Scientist: What surface does this antibody Fv cover on its target, a peptidyl-prolyl cis-trans isomerase?

The target is: MTAEVKIDDIVVGDGKAAARGALVTAHYRGWLEDGTEFDSSHKRGEPFRCVLSNNKVIQGWILGLHGMQVGGTRKLWVPAALAYGERQVGLIPPHSNLIFEIELLEVLTRD

The starting antibody is: VH: EVQLQQSGAELVKAGASVKLSCPASGLNSMIPESHWVKQRPEQGLEWIGRINTIDGETKFDPKFQGKATITADTSSNTAYLQLSSLTSEDTAVYYCARGPGLAMHYWGQGTTLTVSS VL: DIQMTQSSSSFSVSLGDRVTITCKATEDIYLELAWYQQKPGSAPRLLISGVKYLQTGVPSRFSGSGSGKDYTLSITSLQTEDVATYYCQQDYSDVVTFGGGTKLEIK

Predicted complex (target, then binder):
Amino acid sequence: MTAEVKIDDIVVGDGKAAARGALVTAHYRGWLEDGTEFDSSHKRGEPFRCVLSNNKVIQGWILGLHGMQVGGTRKLWVPAALAYGERQVGLIPPHSNLIFEIELLEVLTRD
Amino acid sequence: EVQLQQSGAELVKAGASVKLSCPASGLNSMIPESHWVKQRPEQGLEWIGRINTIDGETKFDPKFQGKATITADTSSNTAYLQLSSLTSEDTAVYYCARGPGLAMHYWGQGTTLTVSS
Amino acid sequence: DIQMTQSSSSFSVSLGDRVTITCKATEDIYLELAWYQQKPGSAPRLLISGVKYLQTGVPSRFSGSGSGKDYTLSITSLQTEDVATYYCQQDYSDVVTFGGGTKLEIK
Repeated sequence: MTAEVKIDDIVVGDGKAAARGALVTAHYRGWLEDGTEFDSSHKRGEPFRCVLSNNKVIQGWILGLHGMQVGGTRKLWVPAALAYGERQVGLIPPHSNLIFEIELLEVLTRD
Repeated sequence: EVQLQQSGAELVKAGASVKLSCPASGLNSMIPESHWVKQRPEQGLEWIGRINTIDGETKFDPKFQGKATITADTSSNTAYLQLSSLTSEDTAVYYCARGPGLAMHYWGQGTTLTVSS
Repeated sequence: DIQMTQSSSSFSVSLGDRVTITCKATEDIYLELAWYQQKPGSAPRLLISGVKYLQTGVPSRFSGSGSGKDYTLSITSLQTEDVATYYCQQDYSDVVTFGGGTKLEIK
């Protein structure tokens, strides 16, 4: 049994849908399960841009943003196996399940 | 605040090797790619390569295959650049850089390497 | 590998000018383009990522545009602190490449 991302659509968008391989632009916040906020694009003052592909972003984002439409806001619960697993990443302890709130601003397809 | 504090200037003989370090401080929660960039005196920027500090995967510009080795220590959040078989062509400033996405948002101050004959 | 060409290596400019710097890729890079400013003795500074997204603290007189293979950095009212060398960079390929740079010099 593989781990799964739990998805809660807070706002359903009406724009282009994200898929594997797309370039996405998003605002996000991330927390540990204890409520500690470990990251926020809002605090950096700019949206985060990434390609939804292996080694460009964690698997939980690839799976969790699939089908999400621009204009939407989605909450993700990402098990450690689909995030950083057993590794410590900065202040994120090993074996951390992560919570994200993601606002999708733009989707660009490569093909 | 993310800070990249590169190791100090190096004067090294031709034919030797050198290992430059780039410890990072501050939170870097997304896929942490660490890049190395070369700039010879009064020349442009040359990308050497990168390492993904989570899984250790590296990619290099073909011009630096066999010349450069990039490693990382995830517990100390430090990336390293090793250059082998140094020649005068390796005399340059070497920058480390990191970013959470498509671009290099954070840059070290640069390490000047001088290769003497 | 994808080559990035900046057509001019230098410009002589006057304060207040509108300056346009171009960057051309050998292949479509699907908007994975960044612009950097570098002043003598300093590390490069990221100005723009994703073609058009200004980084925090970058003045609004800077803007970026383009698509496909052709990209542009514009400065609408040149200031003395904008005298620098500007580089474009693609990250579409596994092998990152920079343009050759465009140096702005005051007349």

Colleague: The heavy chain covers an aromatic pocket and its surrounding loops, while the light chain lies across strands where hydrophobic and charged side chains mix. All structures and binding effects here are computed, and only experiments could confirm them. Numbering is sequential along each chain.

Scientist: What does light-chain S49T/Y92H do in the first round?

Colleague: It is predicted to bind worse. Originally, the serine hydrogen-bonds to target R49 and the tyrosine rests against target R110. The variant cannot be placed reliably, so its contacts are unknown.

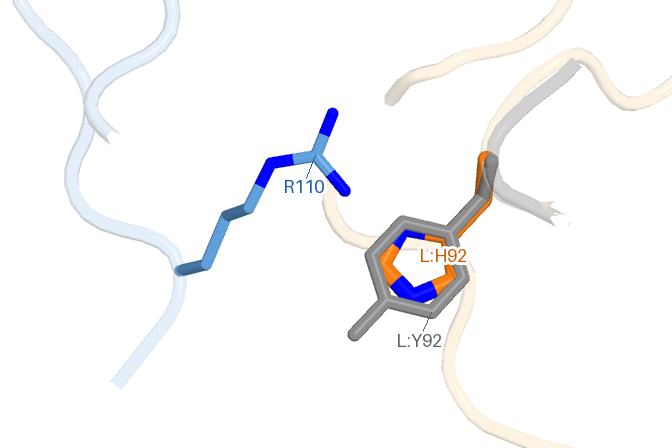
Light-chain Y92H is overlaid on the earlier pose near target R110, with the old side chain gray, the new one orange and the target residue blue. The close-ups each come from a single predicted structure, whose polar contacts are dashed; the text follows the consensus of the predictions, so the two can differ.

Scientist: And heavy-chain I54F with light-chain D91W?

Colleague: Computed binding goes down. The isoleucine has a backbone hydrogen bond with target R87, while the aspartate has no lasting contact. Added bulk may be hard to accommodate, but the variant's position is too uncertain to tell.

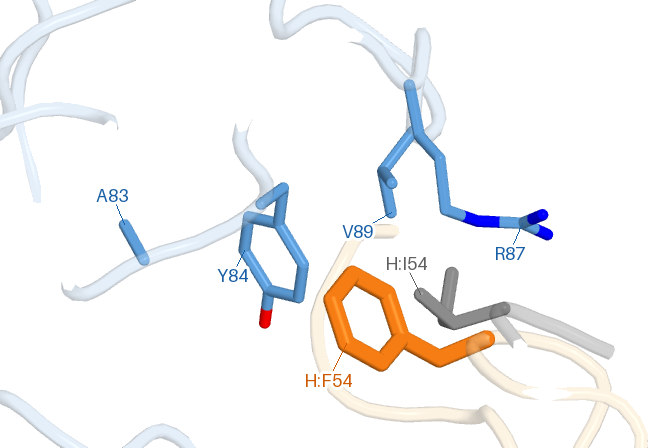
Heavy-chain I54F is shown with target Y84, R87 and V89.

Scientist: How about light-chain E32W/G50T?

Colleague: The modelled interface deteriorates. The change removes a salt bridge to target R110 and adds a side chain where glycine grazes target R49. Either could matter, and no dependable structure emerges to separate them.

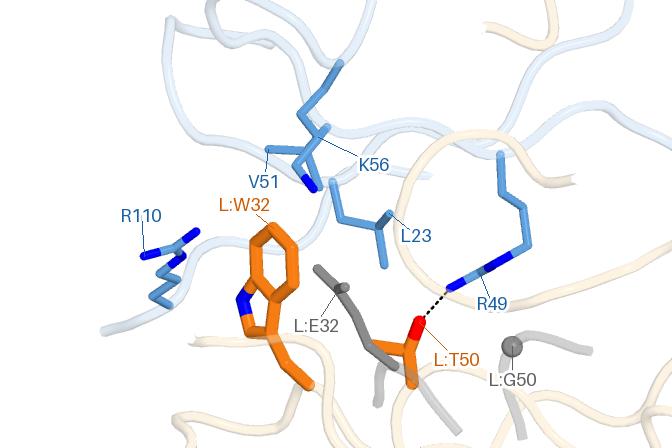
Light-chain E32W/G50T appears beside target R49, V51 and R110.

Scientist: What happens with light-chain S49N/Q55I?

Colleague: It is predicted to bind more weakly. The original residues hydrogen-bond to target R49 and E46, respectively. Isoleucine's side chain cannot do that, which may contribute, though the new arrangement is unresolved.

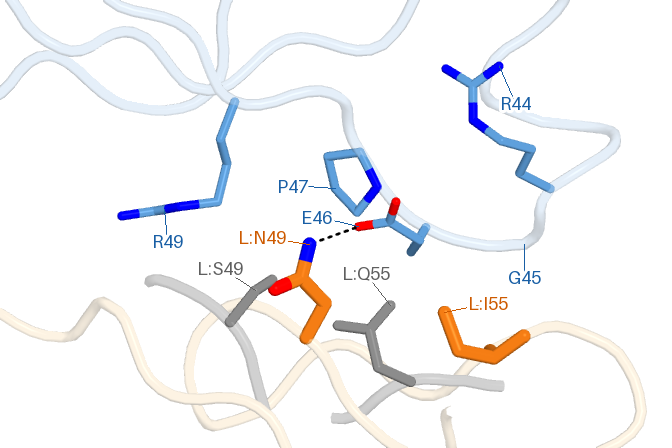
Light-chain S49N/Q55I is drawn with target E46 and R49.

Scientist: And heavy-chain L27R/I54D?

Colleague: Computed binding goes down, so the starting antibody remains the parent sequence. Charges replace a leucine with no persistent contact and the isoleucine with the backbone bond to target R87. Without a trustworthy placement, the cause stays open.

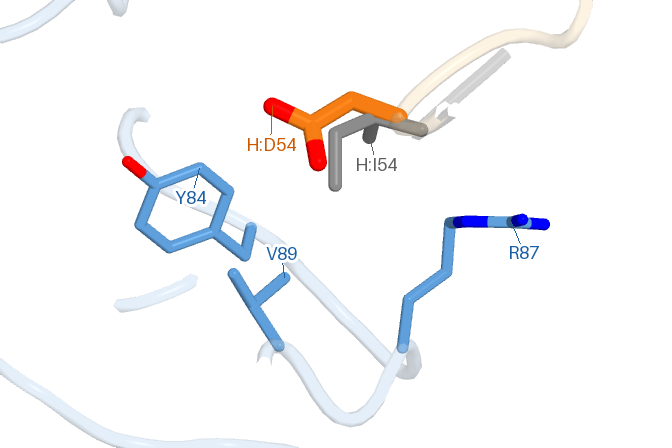
Heavy-chain I54D is overlaid on the earlier pose near target Y84, R87 and V89.

Scientist: What about heavy-chain P100N/L102I, in CDR-H3?

Colleague: It is predicted to bind better and becomes the parent sequence. Proline's contact with target F48 gives way to an asparagine hydrogen bond to the backbone of target R49. Isoleucine keeps leucine's contacts with target L23 and R49 and adds V51. The antibody also shifts, losing the bond from heavy-chain H105 to target E46, so the gain may not be purely local.

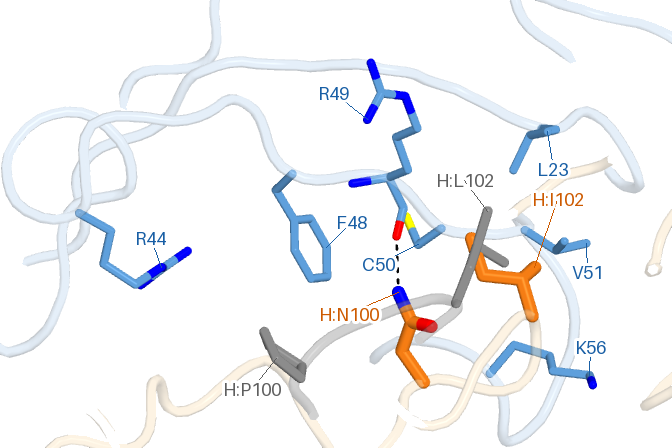
Heavy-chain P100N/L102I is shown among target L23, F48, R49 and V51.

Scientist: How does heavy-chain N100Y with light-chain Y53L compare?

Colleague: The modelled interface deteriorates. The new tyrosine leans on target F48 but gives up the bond to target R49's backbone. Leucine retains only target R49, losing L23, L108 and the hydrogen bond to E106. Both losses plausibly contribute.

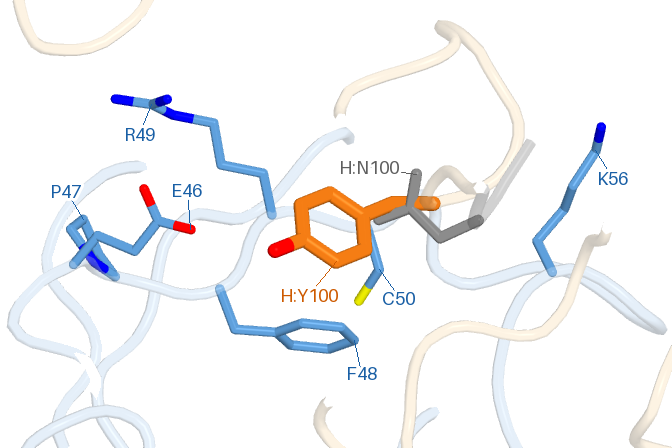
Heavy-chain N100Y appears with target F48 and R49.

Scientist: What comes of light-chain L31F/E32F?

Colleague: Computed binding goes up sharply, and this change is carried forward. Where leucine only brushed target T109, light-chain F31 lies against target L23, L108, T109 and R110. Light-chain F32 trades a salt bridge with target K56 for contact with V51 and R110, while heavy-chain E33 takes over pairing with that lysine. The rings probably suit this hydrophobic patch and arginine's long side chain, though neither is tested alone.

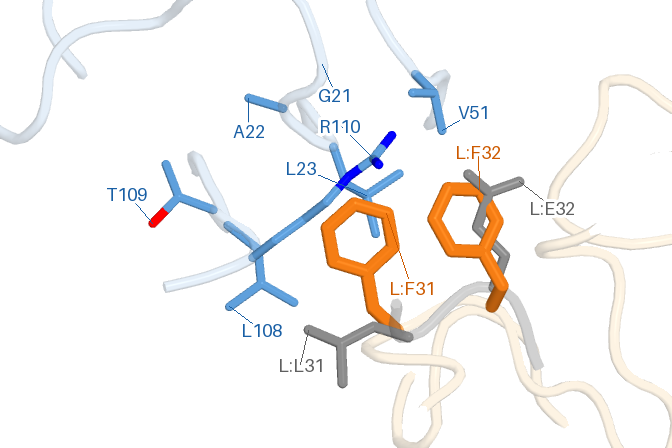
Light-chain L31F/E32F is drawn with target L23, V51, L108 and R110.

Scientist: And heavy-chain M30L with light-chain Y53F?

Colleague: Predicted binding is about the same, so the parent sequence stays. Leucine keeps methionine's contacts with target Y28, F48 and W61, adding I58 and F100. Phenylalanine loses the hydrogen bond to target E106 but gains L23 and L108. The hydroxyl may be dispensable, or the extra packing may offset its loss.

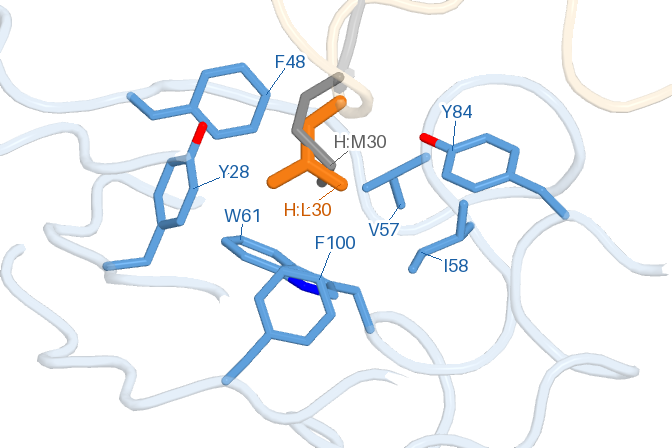
Heavy-chain M30L is shown among target Y28, F48, I58, W61 and F100.

Scientist: What does light-chain Y53R/T56Q do?

Colleague: It is predicted to bind far worse. Arginine turns tyrosine's hydrogen bond with target E106 into a salt bridge, but brings positive charge beside target R49. Glutamine loses threonine's hydrogen bond to target E46. Repulsion and that lost bond may outweigh the new pairing.

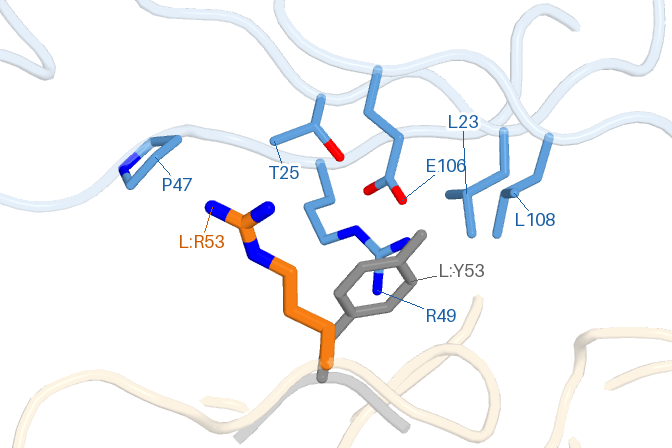
Light-chain Y53R appears beside target R49 and E106.

Scientist: How about light-chain F31V/T56N?

Colleague: Computed binding goes down steeply. Valine reaches only target L23, giving up L108, T109 and R110, and neighbouring light-chain F32 also loses that arginine. Asparagine keeps a link to target E46 through a backbone hydrogen bond, without threonine's packing. Reduced coverage is a likely cause.

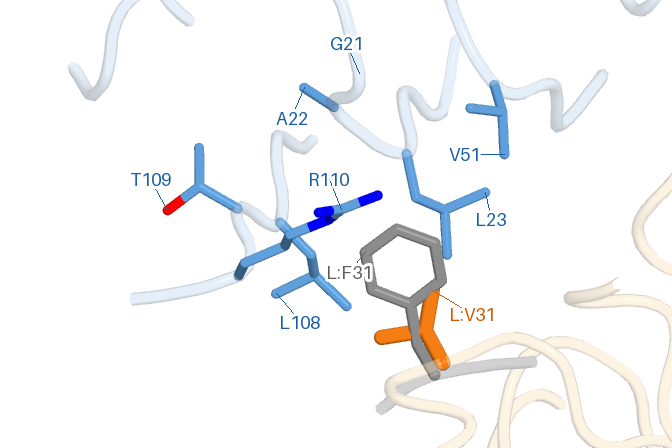
Light-chain F31V is drawn with target L23, L108, T109 and R110.

Scientist: And the round with heavy-chain N28Y/S29D?

Colleague: The modelled interface holds about level. Tyrosine adds target F48 to asparagine's contacts with D39 and R44. Aspartate loses serine's hydrogen bond to target D39, keeps the backbone bond with Y84, and meets V89 and I92. Gains and losses may cancel, and the change is not kept.

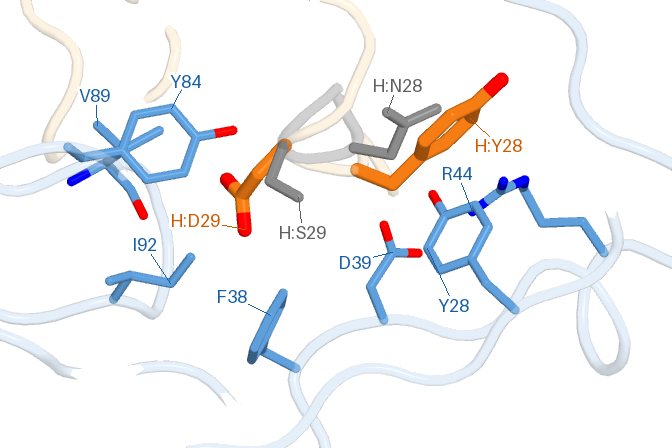
Heavy-chain N28Y/S29D is shown with target D39, R44, Y84 and V89.

Scientist: What about heavy-chain S29Y with light-chain F31M?

Colleague: Computed binding is essentially unchanged, and the parent sequence stands. Tyrosine reaches further than serine, across target F38, V89, G90 and I92, and hydrogen-bonds to the backbone of L91. Methionine keeps only target R110 from phenylalanine's patch, so a heavy-chain gain could be masking a light-chain loss.

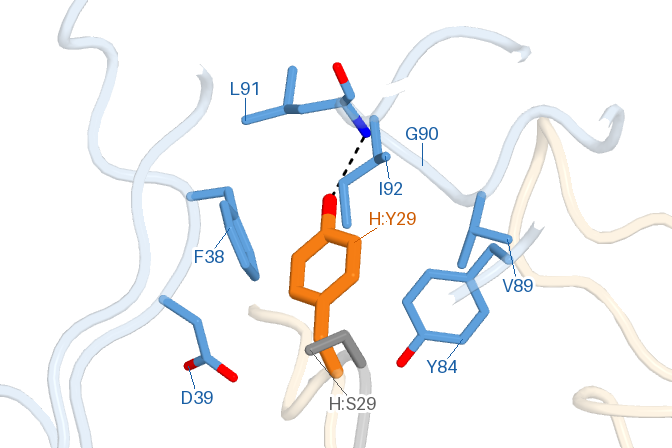
Heavy-chain S29Y appears among target F38, V89, L91 and I92.

Scientist: How does heavy-chain N52S/G101D fare?

Colleague: The modelled interface improves, making this the parent sequence. Serine gives up asparagine's hydrogen bond to the backbone of target N55. Aspartate settles against target V51 and K56, where glycine only skimmed the lysine. Negative charge may be welcome there, although no salt bridge from it is predicted. Elsewhere, heavy-chain N28 gains a hydrogen bond to target Y28.

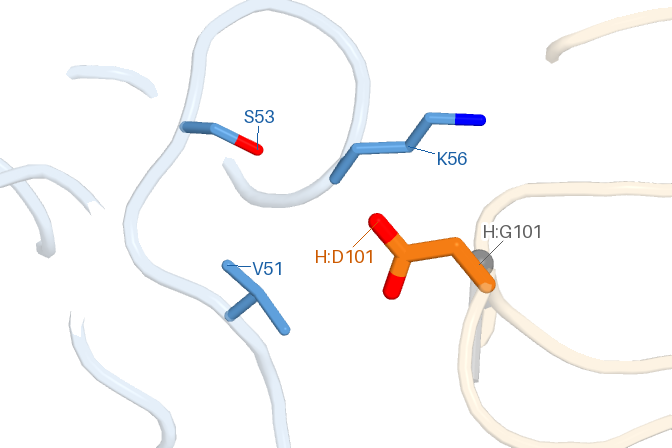
Heavy-chain G101D is drawn with target V51, S53 and K56.

Scientist: And heavy-chain M30I with light-chain F31M?

Colleague: It is predicted to bind much more weakly. Isoleucine stays in the pocket and adds a backbone bond with target D39, but loses I58, while heavy-chain N28 loses its bond to target Y28. The light-chain methionine makes no stable contact where phenylalanine covered target L23, V51 and R110. Either site could be responsible.

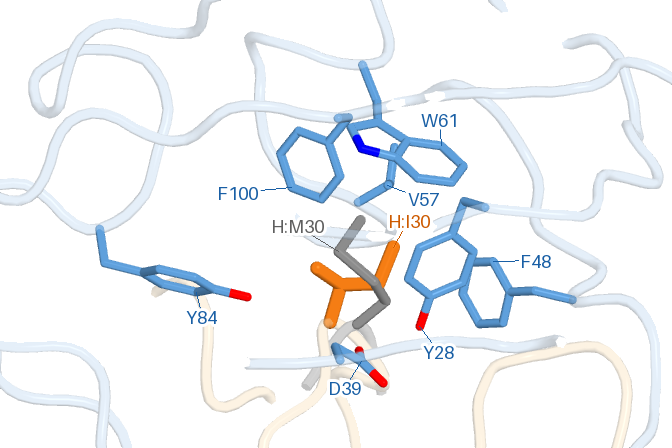
Heavy-chain M30I is shown with target Y28, D39, F48 and W61.

Scientist: What does heavy-chain S52G with light-chain Y53M give?

Colleague: Computed binding goes down. Serine and glycine both make only marginal contact. Methionine keeps target R49 and L108 and adds L23, but loses tyrosine's bond to E106, and light-chain T56 loses its bond to target E46. Since phenylalanine was tolerated, the missing ring may matter more than the hydroxyl.

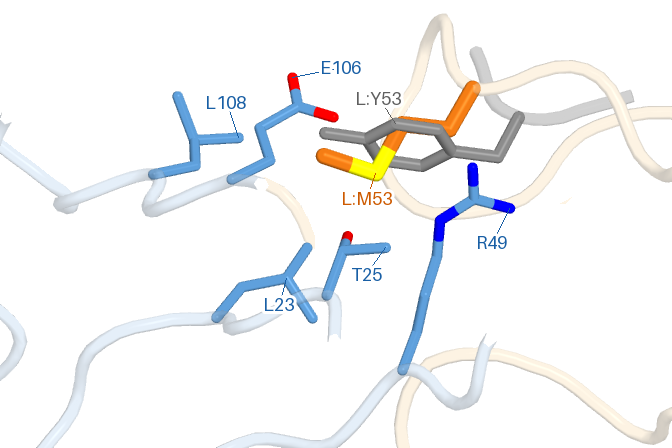
Light-chain Y53M appears beside target L23, R49, E106 and L108.

Scientist: Which sequence ranks best overall?

Colleague: The one carrying heavy-chain N52S/P100N/G101D/L102I and light-chain L31F/E32F. It is predicted to bind far more tightly than the start, with a confidently modelled interface.

Its sequence is: VH: EVQLQQSGAELVKAGASVKLSCPASGLNSMIPESHWVKQRPEQGLEWIGRISTIDGETKFDPKFQGKATITADTSSNTAYLQLSSLTSEDTAVYYCARGNDIAMHYWGQGTTLTVSS VL: DIQMTQSSSSFSVSLGDRVTITCKATEDIYFFLAWYQQKPGSAPRLLISGVKYLQTGVPSRFSGSGSGKDYTLSITSLQTEDVATYYCQQDYSDVVTFGGGTKLEIK

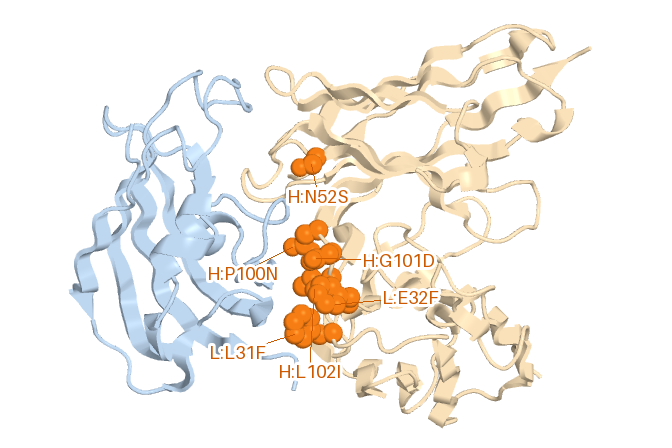
The whole final complex shows the target in pale blue and the antibody in pale orange, with side chains that differ from the start as orange spheres.

Scientist: So what does this target want from a binder?

Colleague: The predictions favor hydrophobic packing edged with polar contacts, though paired changes leave individual contributions uncertain. Heavy-chain position 30 suits methionine or leucine in the pocket of target Y28, F48 and W61. Heavy-chain positions 100 to 102 suit asparagine for target R49's backbone, aspartate beside target K56, and isoleucine against target L23. Heavy-chain E33 supplies the lysine's salt bridge.

They also favor phenylalanines at light-chain positions 31 and 32, over target L23, V51 and R110, an aromatic ring at light-chain 53 against target R49, and light-chain T56 bonding to target E46. They argue against positive charge at light-chain 53, a small side chain at light-chain 31 and, more tentatively, branching close to the backbone at heavy-chain 30.